Client: How does an antibody get a grip on a patch where flexible, charged side chains lie among hydrophobic ones and exposed backbone? My target is a bacterial polymerase nucleotidyl transferase domain-containing protein.

The target sequence: MNQSVAAKKELSSLTSSEREAVQEFARVLRERFGRMVREIILFGSRARGQGDRESDIDILIVMTNLSWEIKRTISELAAVENMKHGVLISTVRYNSATWENPVIKASPFGTAVREQGIWL

The starting antibody Fv: VH: QVQLVQSGAEVKKPGASVKVSCKASGYTFTFDFINWMRQAPGQGLEWMGWIHTEFGVTTYADKFQGRVTFTLDTSISTAYMELSRLRSDDTAVYYCAREKLDPDIRTTLLIWGQGTLVTVSS VL: DVVMTQSPLSLPVTLGQPASISCRSSQSLRPRSFWSKLHWYLQKPGQSPQLLIYEISNRASGVPDRFSGSGSGTDFTLKISRVEAEDVGVYYCMQDQPDLITFGQGTKLEIK

Predicted starting complex, target first:
């Protein structure tokens, strides 16, 4: 019922419903945006195997381009998953230039995501 | 059946511009990417960039940045490539290709147009 | 800035014999860094390119099983187990990143 063995291990801090929602959200993003989606990364306490069941599920989405319309669409897709599965997906969105900026890379956030994130 | 049909051959002088059309049929012209390539006579394929058919977002290869523009007319399912300030080394066959977005072949150029020969001569 | 280098550039083959084409990228095709894929195309004389192999090793629909692809990292190979007359043309590898597509120089396969 769960995805690959690796995904099961890495997502152990999520309930079945939360894992299903996160995996479906990643699939839907890729179906909608194709190659514009560079990376989808679970981060924060859930990625560290910590956090409680009432914490947000933090997902970073790196896009080749971001516009108001694209940001809105990502938010709508997350909202659909949240309603469908009763979960709390929260998104952070960067374009590639921002994510690869040396200041961001060296920041506590950039470092933590790269060291502790789970790629979806 | 899915097809990309391109406009006919063009002969241009140096300094002019050319606009090649790529008309799609047999599928919904949304949630898709149209890629543009060219091939000089006797040479290999060269990628020029892509356009997203829903959002109009473009990426241009560095070599063509500043000289190429991709546009859409979604009402007739058509993508356009315009190349300006033509030089003799822009003589090539220009192709459009659709990136297929199904689960099995997400990022590959499956459907290609027939090609458009653009000849730039003085 | 990814350079794809094919070898050989010219490949005369006796009908019925195997053929092998190498493609090397200047950068590793790592899954985590980029959505990078490697594909193979055949351009038969007078035709548009057609997909043969996608994502390193998957045959496109209608492609005979005598074609196979393999590789990882920076080194990739297309093999034809038994060359037929219809296989004549120019073979291209293609590296596919979200913001950059790069073709190899092409390998012209001919029957000698």
């Amino acid at each position: 019922m769960n995805q690959s063995v690796a995904a099961k291990k890495e997502l152990s801090s999520l309930t079945s419903s939360e894992r299903e929602a996160v995996q479906e959200f990643a699939r839907v993003l890729r179906e909608r945006f194709g190659r514009m989606v560079r990376e989808i990364i679970l981060f924060g306490s859930r990625a560290r195997g910590q956090g409680d069941r009432e914490s947000d599920i933090d997902i970073l989405i790196v896009m080749t381009n971001l516009s108001w319309e694209i940001k809105r669409t990502i938010s709508e897709l997350a909202a659909v998953e949240n309603m469908k599965h009763g979960v709390l997906i929260s998104t952070v969105r960067y374009n590639s230039a921002t994510w690869e900026n040396p200041v961001i890379k060296a920041s506590p956030f950039g470092t933590a995501v790269r060291e502790q994130g789970i790629w979806l | 059946q899915v097809q990309l049909v391109q406009s006919g051959a063009e002969v241009k002088k140096p300094g002019a511009s050319v606009k090649v059309s790529c008309k799609a049929s047999g599928y919904t012209f949304t949630f898709d990417f149209i890629n543009w390539m060219r091939q000089a006579p006797g040479q290999g394929l060269e990628w020029m960039g892509w356009i997203h058919t829903e959002f109009g977002v473009t990426t241009y290869a560095d070599k063509f940045q500043g000289r190429v523009t991709f546009t859409l007319d979604t009402s007739i399912s058509t993508a356009y490539m315009e190349l300006s300030r033509l030089r003799s080394d822009d003589t090539a066959v220009y192709y459009c290709a659709r990136e297929k977005l199904d689960p099995d072949i997400r990022t590959t150029l499956l459907i290609w147009g027939q090609g458009t020969l653009v000849t730039v001569s003085s | 800035d990814v350079v794809m280098t094919q070898s050989p550039l010219s490949l005369p083959v006796t009908l019925g014999q195997p053929a092998s084409i190498s493609c090397r990228s200047s950068q590793s095709l790592r899954p985590r860094s980029f959505w990078s894929k490697l594909h193979w195309y055949l351009q038969k004389p007078g035709q548009s390119p057609q997909l043969l192999i996608y994502e390193i090793s998957n045959r496109a629909s209608g492609v005979p099983d005598r074609f196979s692809g393999s590789g990882s990292g920076t080194d990739f190979t297309l093999k034809i187990s038994r060359v037929e007359a219809e296989d004549v043309g120019v073979y291209y590898c293609m590296q596919d990143q979200p913001d950059l597509i790069t073709f190899g120089q092409g390998t012209k396969l001919e029957i000698k």

Consultant: Covering such a surface strips water from polar groups, a cost that new interactions have to repay. Every structure and outcome here comes from comparing computed models, with nothing measured. HC and LC mark the binder's heavy and light chains, and residues without either label belong to the target. Numbering runs sequentially along each chain. Each mutant is made from, and compared with, the incumbent, meaning the best design so far.

Client: HC E99 forms a salt bridge with target R35, LC R32 rests on W119, and LC F34 has no steady partner. What happens to affinity with HC E99D + LC R32H + LC F34W?

Consultant: Predicted affinity holds steady, so the start remains the incumbent. The aspartate and histidine keep their predecessors' partners, which may be why. The tryptophan reaches R30 and LC D99 pairs with R38, without evident benefit.

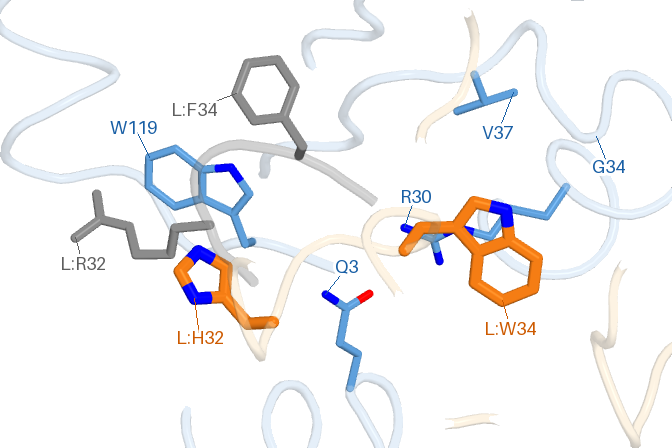
LC F34W + LC R32H near target R30 and W119, with the old binder laid onto the new pose, old side chains gray, new ones orange and target residues blue. Throughout, dashed lines are the polar contacts of just the one model drawn; the text goes by what most predictions agree on, which may be fewer bonds.

Client: HC T107 only grazes R35. If I introduce HC T107I, does binding go down?

Consultant: No, modelled binding stays level, and the incumbent stands. Isoleucine finds no lasting contact, though the LC D99 salt bridge to R38 appears again. This position seems peripheral.

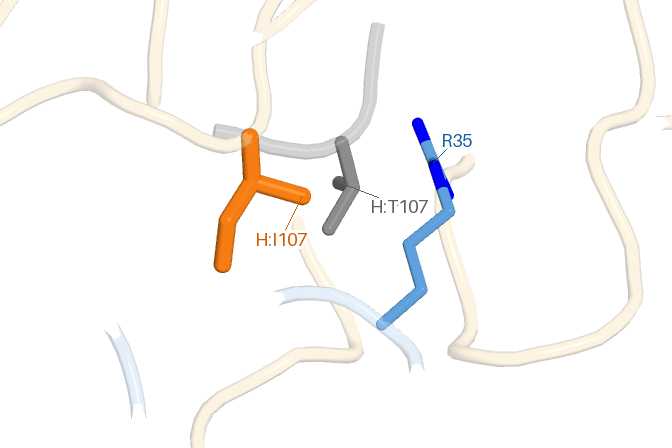
HC T107I beside target R35.

Client: HC E54 has a salt bridge to target R32. If we make HC E54Q, do we lose affinity?

Consultant: No, computed affinity is kept, but the substitution isn't adopted. Neutral glutamine merely brushes that arginine. Perhaps the charge pair earns little more than it costs in lost hydration.

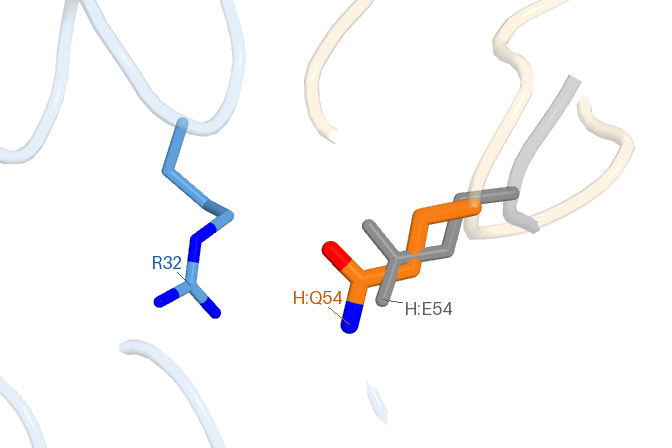
HC E54Q beside target R32.

Client: HC V57 lies against M36 and N65, LC P98 meets R38, and LC D99 skims R38 and T64. Describe the change from HC V57I + LC P98M + LC D99I.

Consultant: Predicted affinity is about the same, so we keep the incumbent. HC I57 trades M36 for I70. Both new LC residues make backbone hydrogen bonds to R35, and LC I99 sits against R38 and T64. Neighbouring hydrogen bonds rearrange and HC W50 loses R35, so gains and losses may cancel.

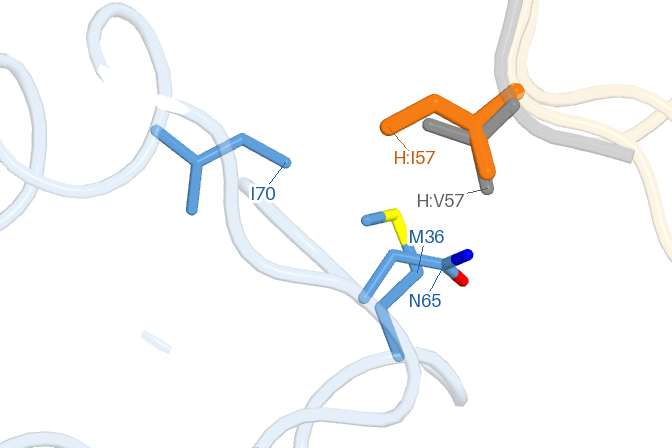
HC V57I among target M36, N65 and I70.

Client: LC W35 leans on R30. With LC W35P, does the binder become less sticky?

Consultant: No, it is predicted to be about equally sticky, and tryptophan stays. Proline makes no persistent contact, suggesting that the packing against R30 contributes little in this design.

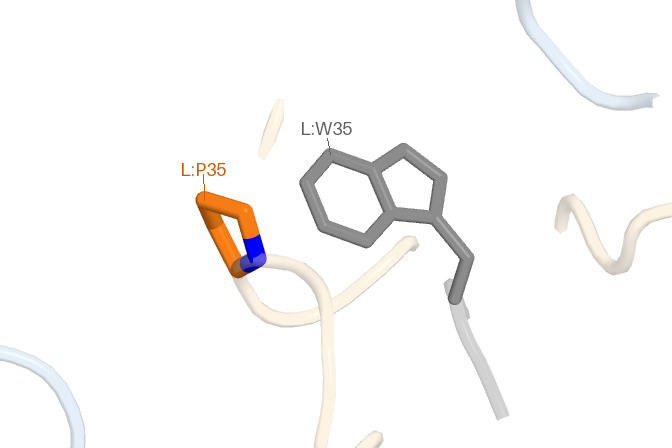
LC W35P, with the old binder laid onto the new pose and no target residue close enough to draw.

Client: LC R32 touches W119. What happens to affinity with LC R32H alone?

Consultant: It holds steady in the prediction, leaving the incumbent in place. The W119 contact gives way to a backbone hydrogen bond with Q3, while HC F55 gains M36 and LC D99 pairs with R38. The position appears to tolerate different partners.

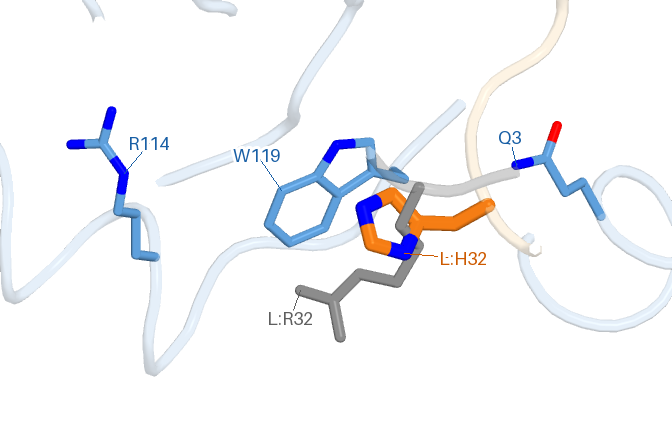
LC R32H with target Q3, R114 and W119.

Client: HC L101, in CDR-H3, just brushes G34. If I introduce HC L101Y, does binding go down?

Consultant: No, predicted binding goes up, and this mutant becomes the incumbent. Tyrosine also only brushes G34, so the contacts don't explain the gain.

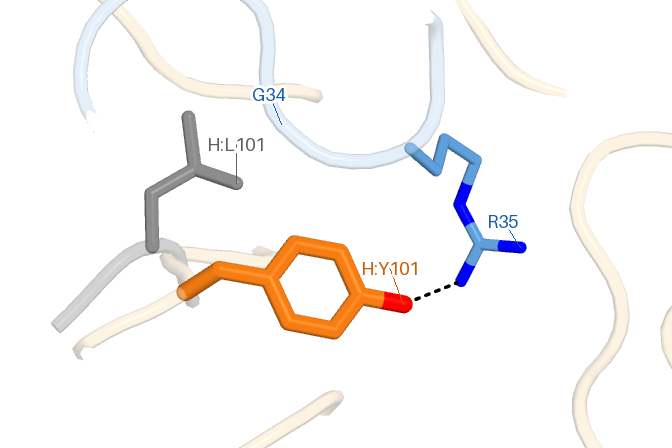
HC L101Y near target G34 and R35.

Client: HC W50, in CDR-H2, lies against R35 and M36 in a target loop. If we make HC W50E, do we lose affinity?

Consultant: Yes, computed affinity falls, so tryptophan is retained. Glutamate forms a salt bridge with R35, but LC D96 loses its own, and HC F33 parts from target F33. New packing by LC D99 and LC I101 doesn't make up for it. A broad ring covering both arginine and methionine probably serves better here than another acid.

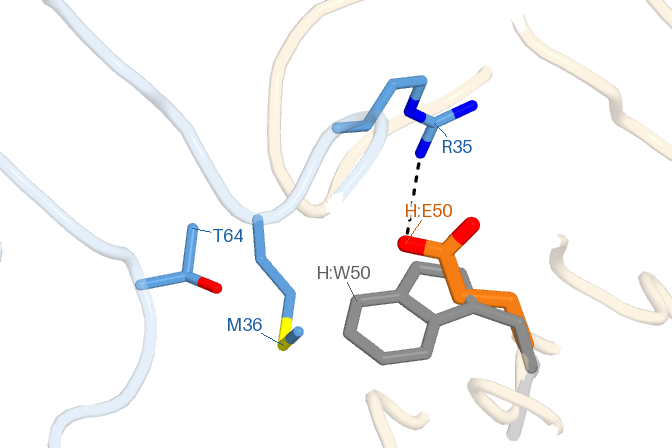
HC W50E with target R35, M36 and T64.

Client: The incumbent's HC Y101 has only that faint contact with G34. Describe the change resulting from HC Y101F.

Consultant: Predicted affinity holds steady, and we keep tyrosine. Phenylalanine settles against R30. The hydroxyl looks dispensable, so the advantage over leucine may come from the ring.

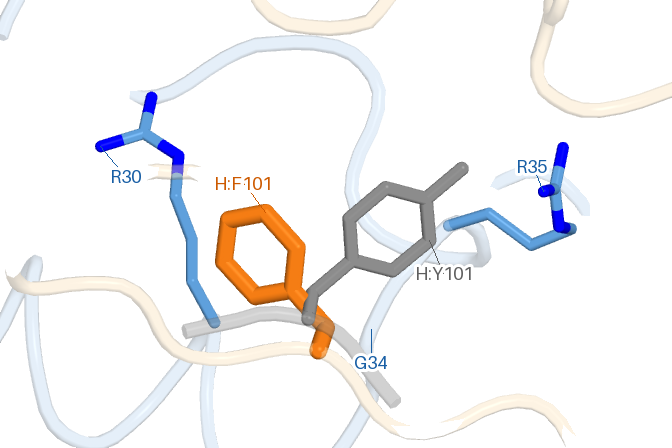
HC Y101F near target R30, G34 and R35.

Client: HC F33 covers target F33, G34, R35 and M36. HC Y101 grazes G34, and LC R32 now skims Q3 and W119. Is HC F33N + HC Y101M + LC R32Y less sticky?

Consultant: No, it is modelled as similarly sticky, and isn't carried forward. HC N33 keeps G34 and R35 and hydrogen-bonds to the R35 backbone, while HC H52 picks up target F33. HC M101 meets E31, and LC Y32 hardly reaches W119. Opposing effects could be hidden in this combination.

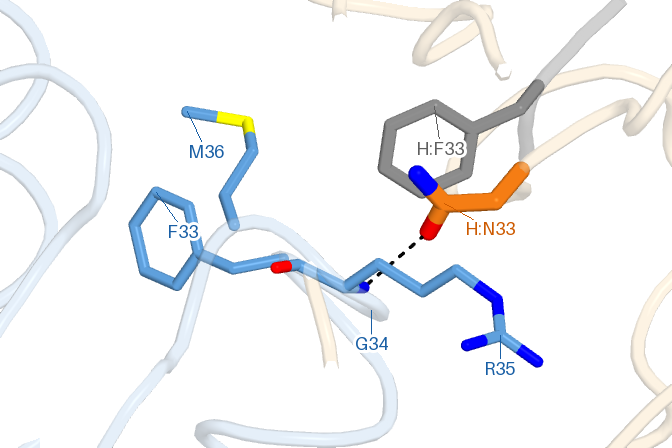
HC F33N against target F33, G34, R35 and M36.

Client: HC W50 contacts R35 and M36, HC R106 lightly touches N2, and LC F34 now rests on R30. What happens to affinity with HC W50Q + HC R106M + LC F34Q?

Consultant: Predicted affinity falls sharply, and the incumbent stays. The modelled complex is too uncertain for new contacts to be read. Losing HC W50 is a plausible cause, since glutamate there also hurts, but the other substitutions may share the blame.

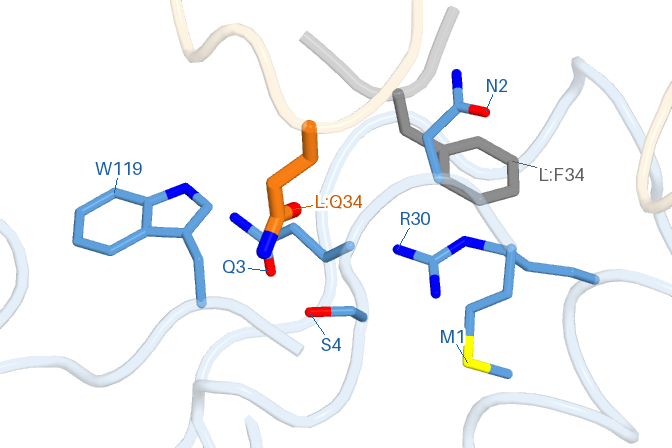
LC F34Q, laid onto the earlier design's pose, near target R30, W119 and the N-terminal residues.

Client: HC F33, in CDR-H1, spans target F33 through M36. If I introduce HC F33I, does binding go down?

Consultant: No, it is predicted to go up, so HC F33I joins HC L101Y in the incumbent. Isoleucine keeps G34 and R35, while HC H52 gains target F33 and HC F55 gains M36. A smaller side chain may let these neighbours close in. Asparagine comes with a similar HC H52 contact, though its own effect isn't isolated.

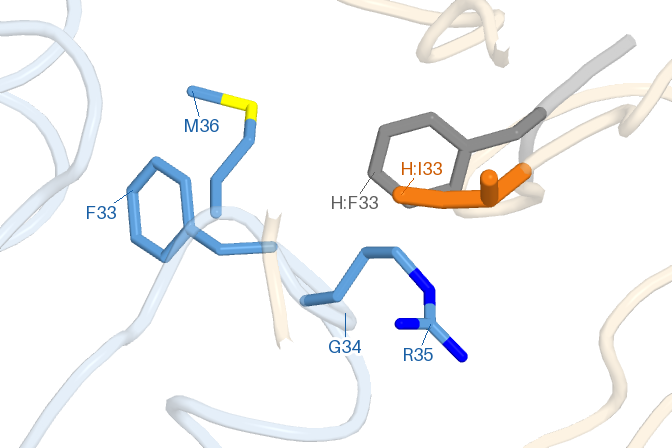
HC F33I against target F33, G34, R35 and M36.

Client: HC F55, in CDR-H2, now nestles among target F33, M36, E69 and I70. If we make HC F55A, do we lose affinity?

Consultant: Yes, expected affinity falls, and the mutant is set aside. Alanine retains only M36. Its methyl group presumably leaves this largely hydrophobic patch underfilled.

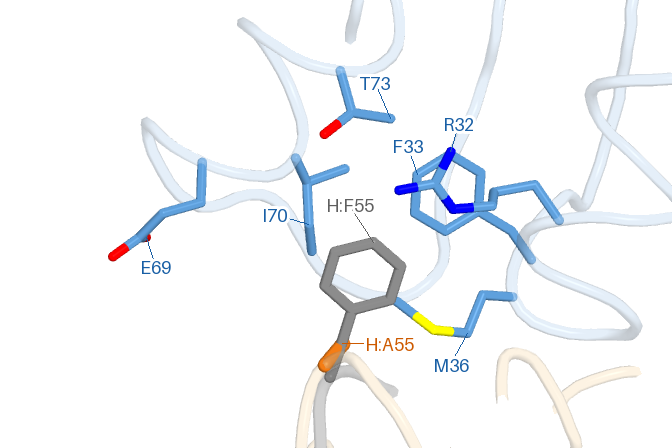
HC F55A with target F33, M36, E69 and I70.

Client: Starting from the same phenylalanine and its contacts, describe the change resulting from HC F55V.

Consultant: Predicted affinity falls here too, so phenylalanine stays. Valine likewise touches only M36. Being hydrophobic seems insufficient without the reach to meet the helices carrying target F33 and I70.

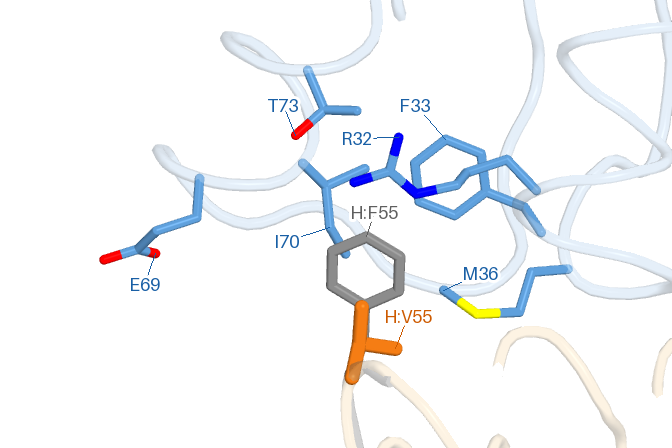
HC F55V with target F33, M36, E69 and I70.

Client: LC R32 sits on W119, LC F34 on R30 and LC P98 on R38. With LC R32Q + LC F34N + LC P98R, does the binder become less sticky?

Consultant: Yes, less sticky in the prediction, so none is kept. LC Q32 scarcely meets W119, LC N34 moves onto it, and LC R98 makes a backbone hydrogen bond to R38. HC F55 loses M36, and LC W35 loses G34 and R35. Looser packing around that target loop may be responsible, but I can't assign it to one substitution.

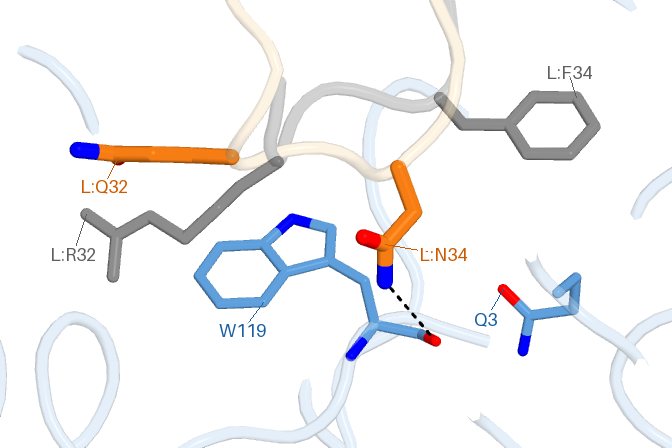
LC F34N + LC R32Q near target Q3 and W119, with the old binder laid onto the new pose.

Client: LC F34 contacts R30, and LC D96 has a salt bridge to R35. LC W35 now touches R30, G34, R35 and R38 and hydrogen-bonds to the V37 backbone. What happens with LC F34R + LC W35V + LC D96K?

Consultant: Computed affinity drops, and the incumbent stands. The new arginine and valine have no stable partners. The lysine lies against R35 without a salt bridge, although HC N35 gains a hydrogen bond to that arginine. Added positive charge probably suits this arginine-rich site poorly, but its effect can't be separated from the loss of the rings.

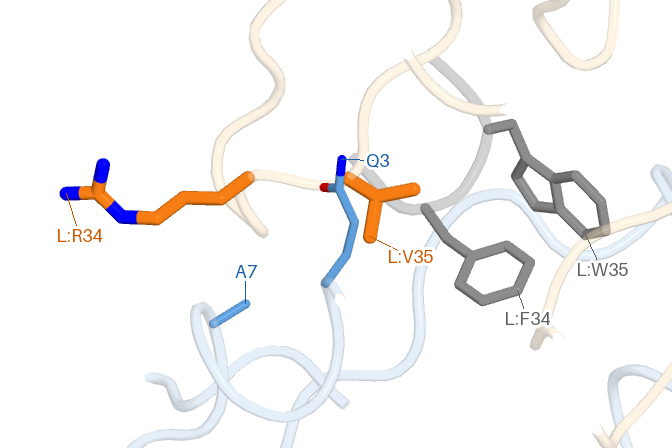
LC W35V + LC F34R with target Q3 and A7, the old binder laid onto the new pose.

Client: HC E99 packs against R35 and pairs with its charge, HC T108 has no regular contact, and LC Q97 makes a backbone hydrogen bond to R35. If I introduce HC E99D + HC T108Y + LC Q97E, does binding go down?

Consultant: No, predicted binding goes up, and all three enter the incumbent. HC D99 and LC E97 preserve the R35 interactions. HC Y108 lies against R30 and G34 and hydrogen-bonds to their backbones. Further hydrogen bonds link HC R106 to the L120 backbone, and LC S33 and LC F34 to E39, while LC W35 loses G34. The tyrosine's reach and the extra negative charge could both help, but neither is tested alone.

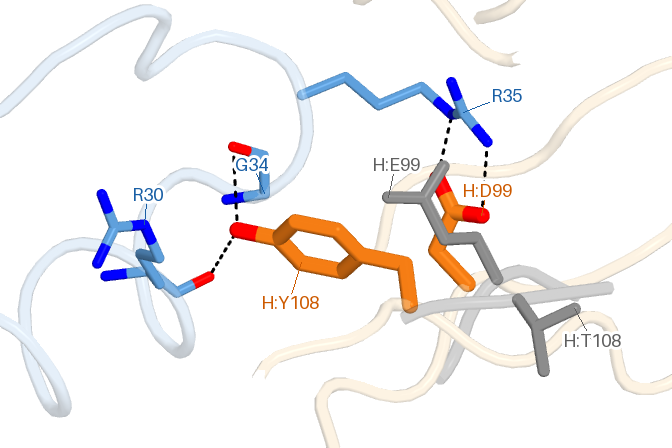
HC T108Y + HC E99D beside target R30, G34 and R35.

Client: Which design ranks highest overall?

Consultant: This incumbent, which carries HC F33I + HC E99D + HC L101Y + HC T108Y + LC Q97E. It is predicted to bind far better than the start, and its interface is modelled with confidence.

Its sequence: VH: QVQLVQSGAEVKKPGASVKVSCKASGYTFTFDIINWMRQAPGQGLEWMGWIHTEFGVTTYADKFQGRVTFTLDTSISTAYMELSRLRSDDTAVYYCARDKYDPDIRTYLLIWGQGTLVTVSS VL: DVVMTQSPLSLPVTLGQPASISCRSSQSLRPRSFWSKLHWYLQKPGQSPQLLIYEISNRASGVPDRFSGSGSGTDFTLKISRVEAEDVGVYYCMQDEPDLITFGQGTKLEIK

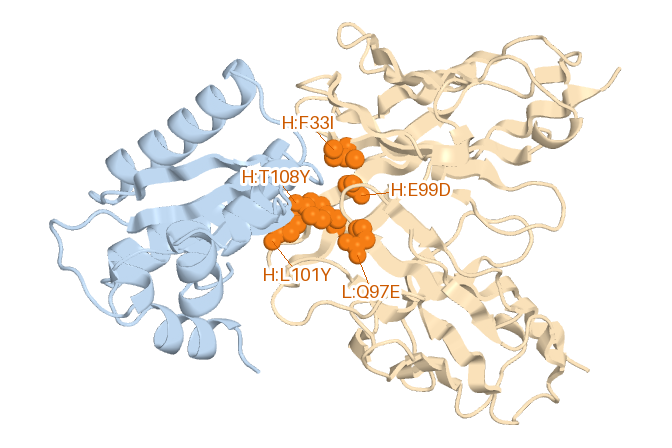
The whole final complex, with the target pale blue, the binder pale orange and side chains that differ from the start as orange spheres.

Client: So what does this target want from a binder?

Consultant: The predictions favor enclosing the target loop from G34 to V37. Its R35 takes salt bridges from HC D99 and LC D96, while the broad ring of HC W50 covers R35 and M36. Beside them, isoleucine is preferred to phenylalanine at HC position 33, whereas HC position 55 favors a large hydrophobic ring reaching target F33, M36 and I70.

They also favor an aromatic residue at HC position 101, where the final tyrosine lies along helical R27, R30 and E31. HC Y108 bonding to exposed backbone and the acidic LC E97 are supported only as part of a combination. The substitutions at HC E54, HC T107 and LC R32 make little difference on their own. So does replacing LC W35 in the start, though that ring is more engaged in later designs.

The predictions argue against shrinking HC F55 or making HC W50 polar. Less certainly, because those substitutions come in groups, they also argue against stripping the CDR-L1 rings while placing positive side chains near target R35 and R38.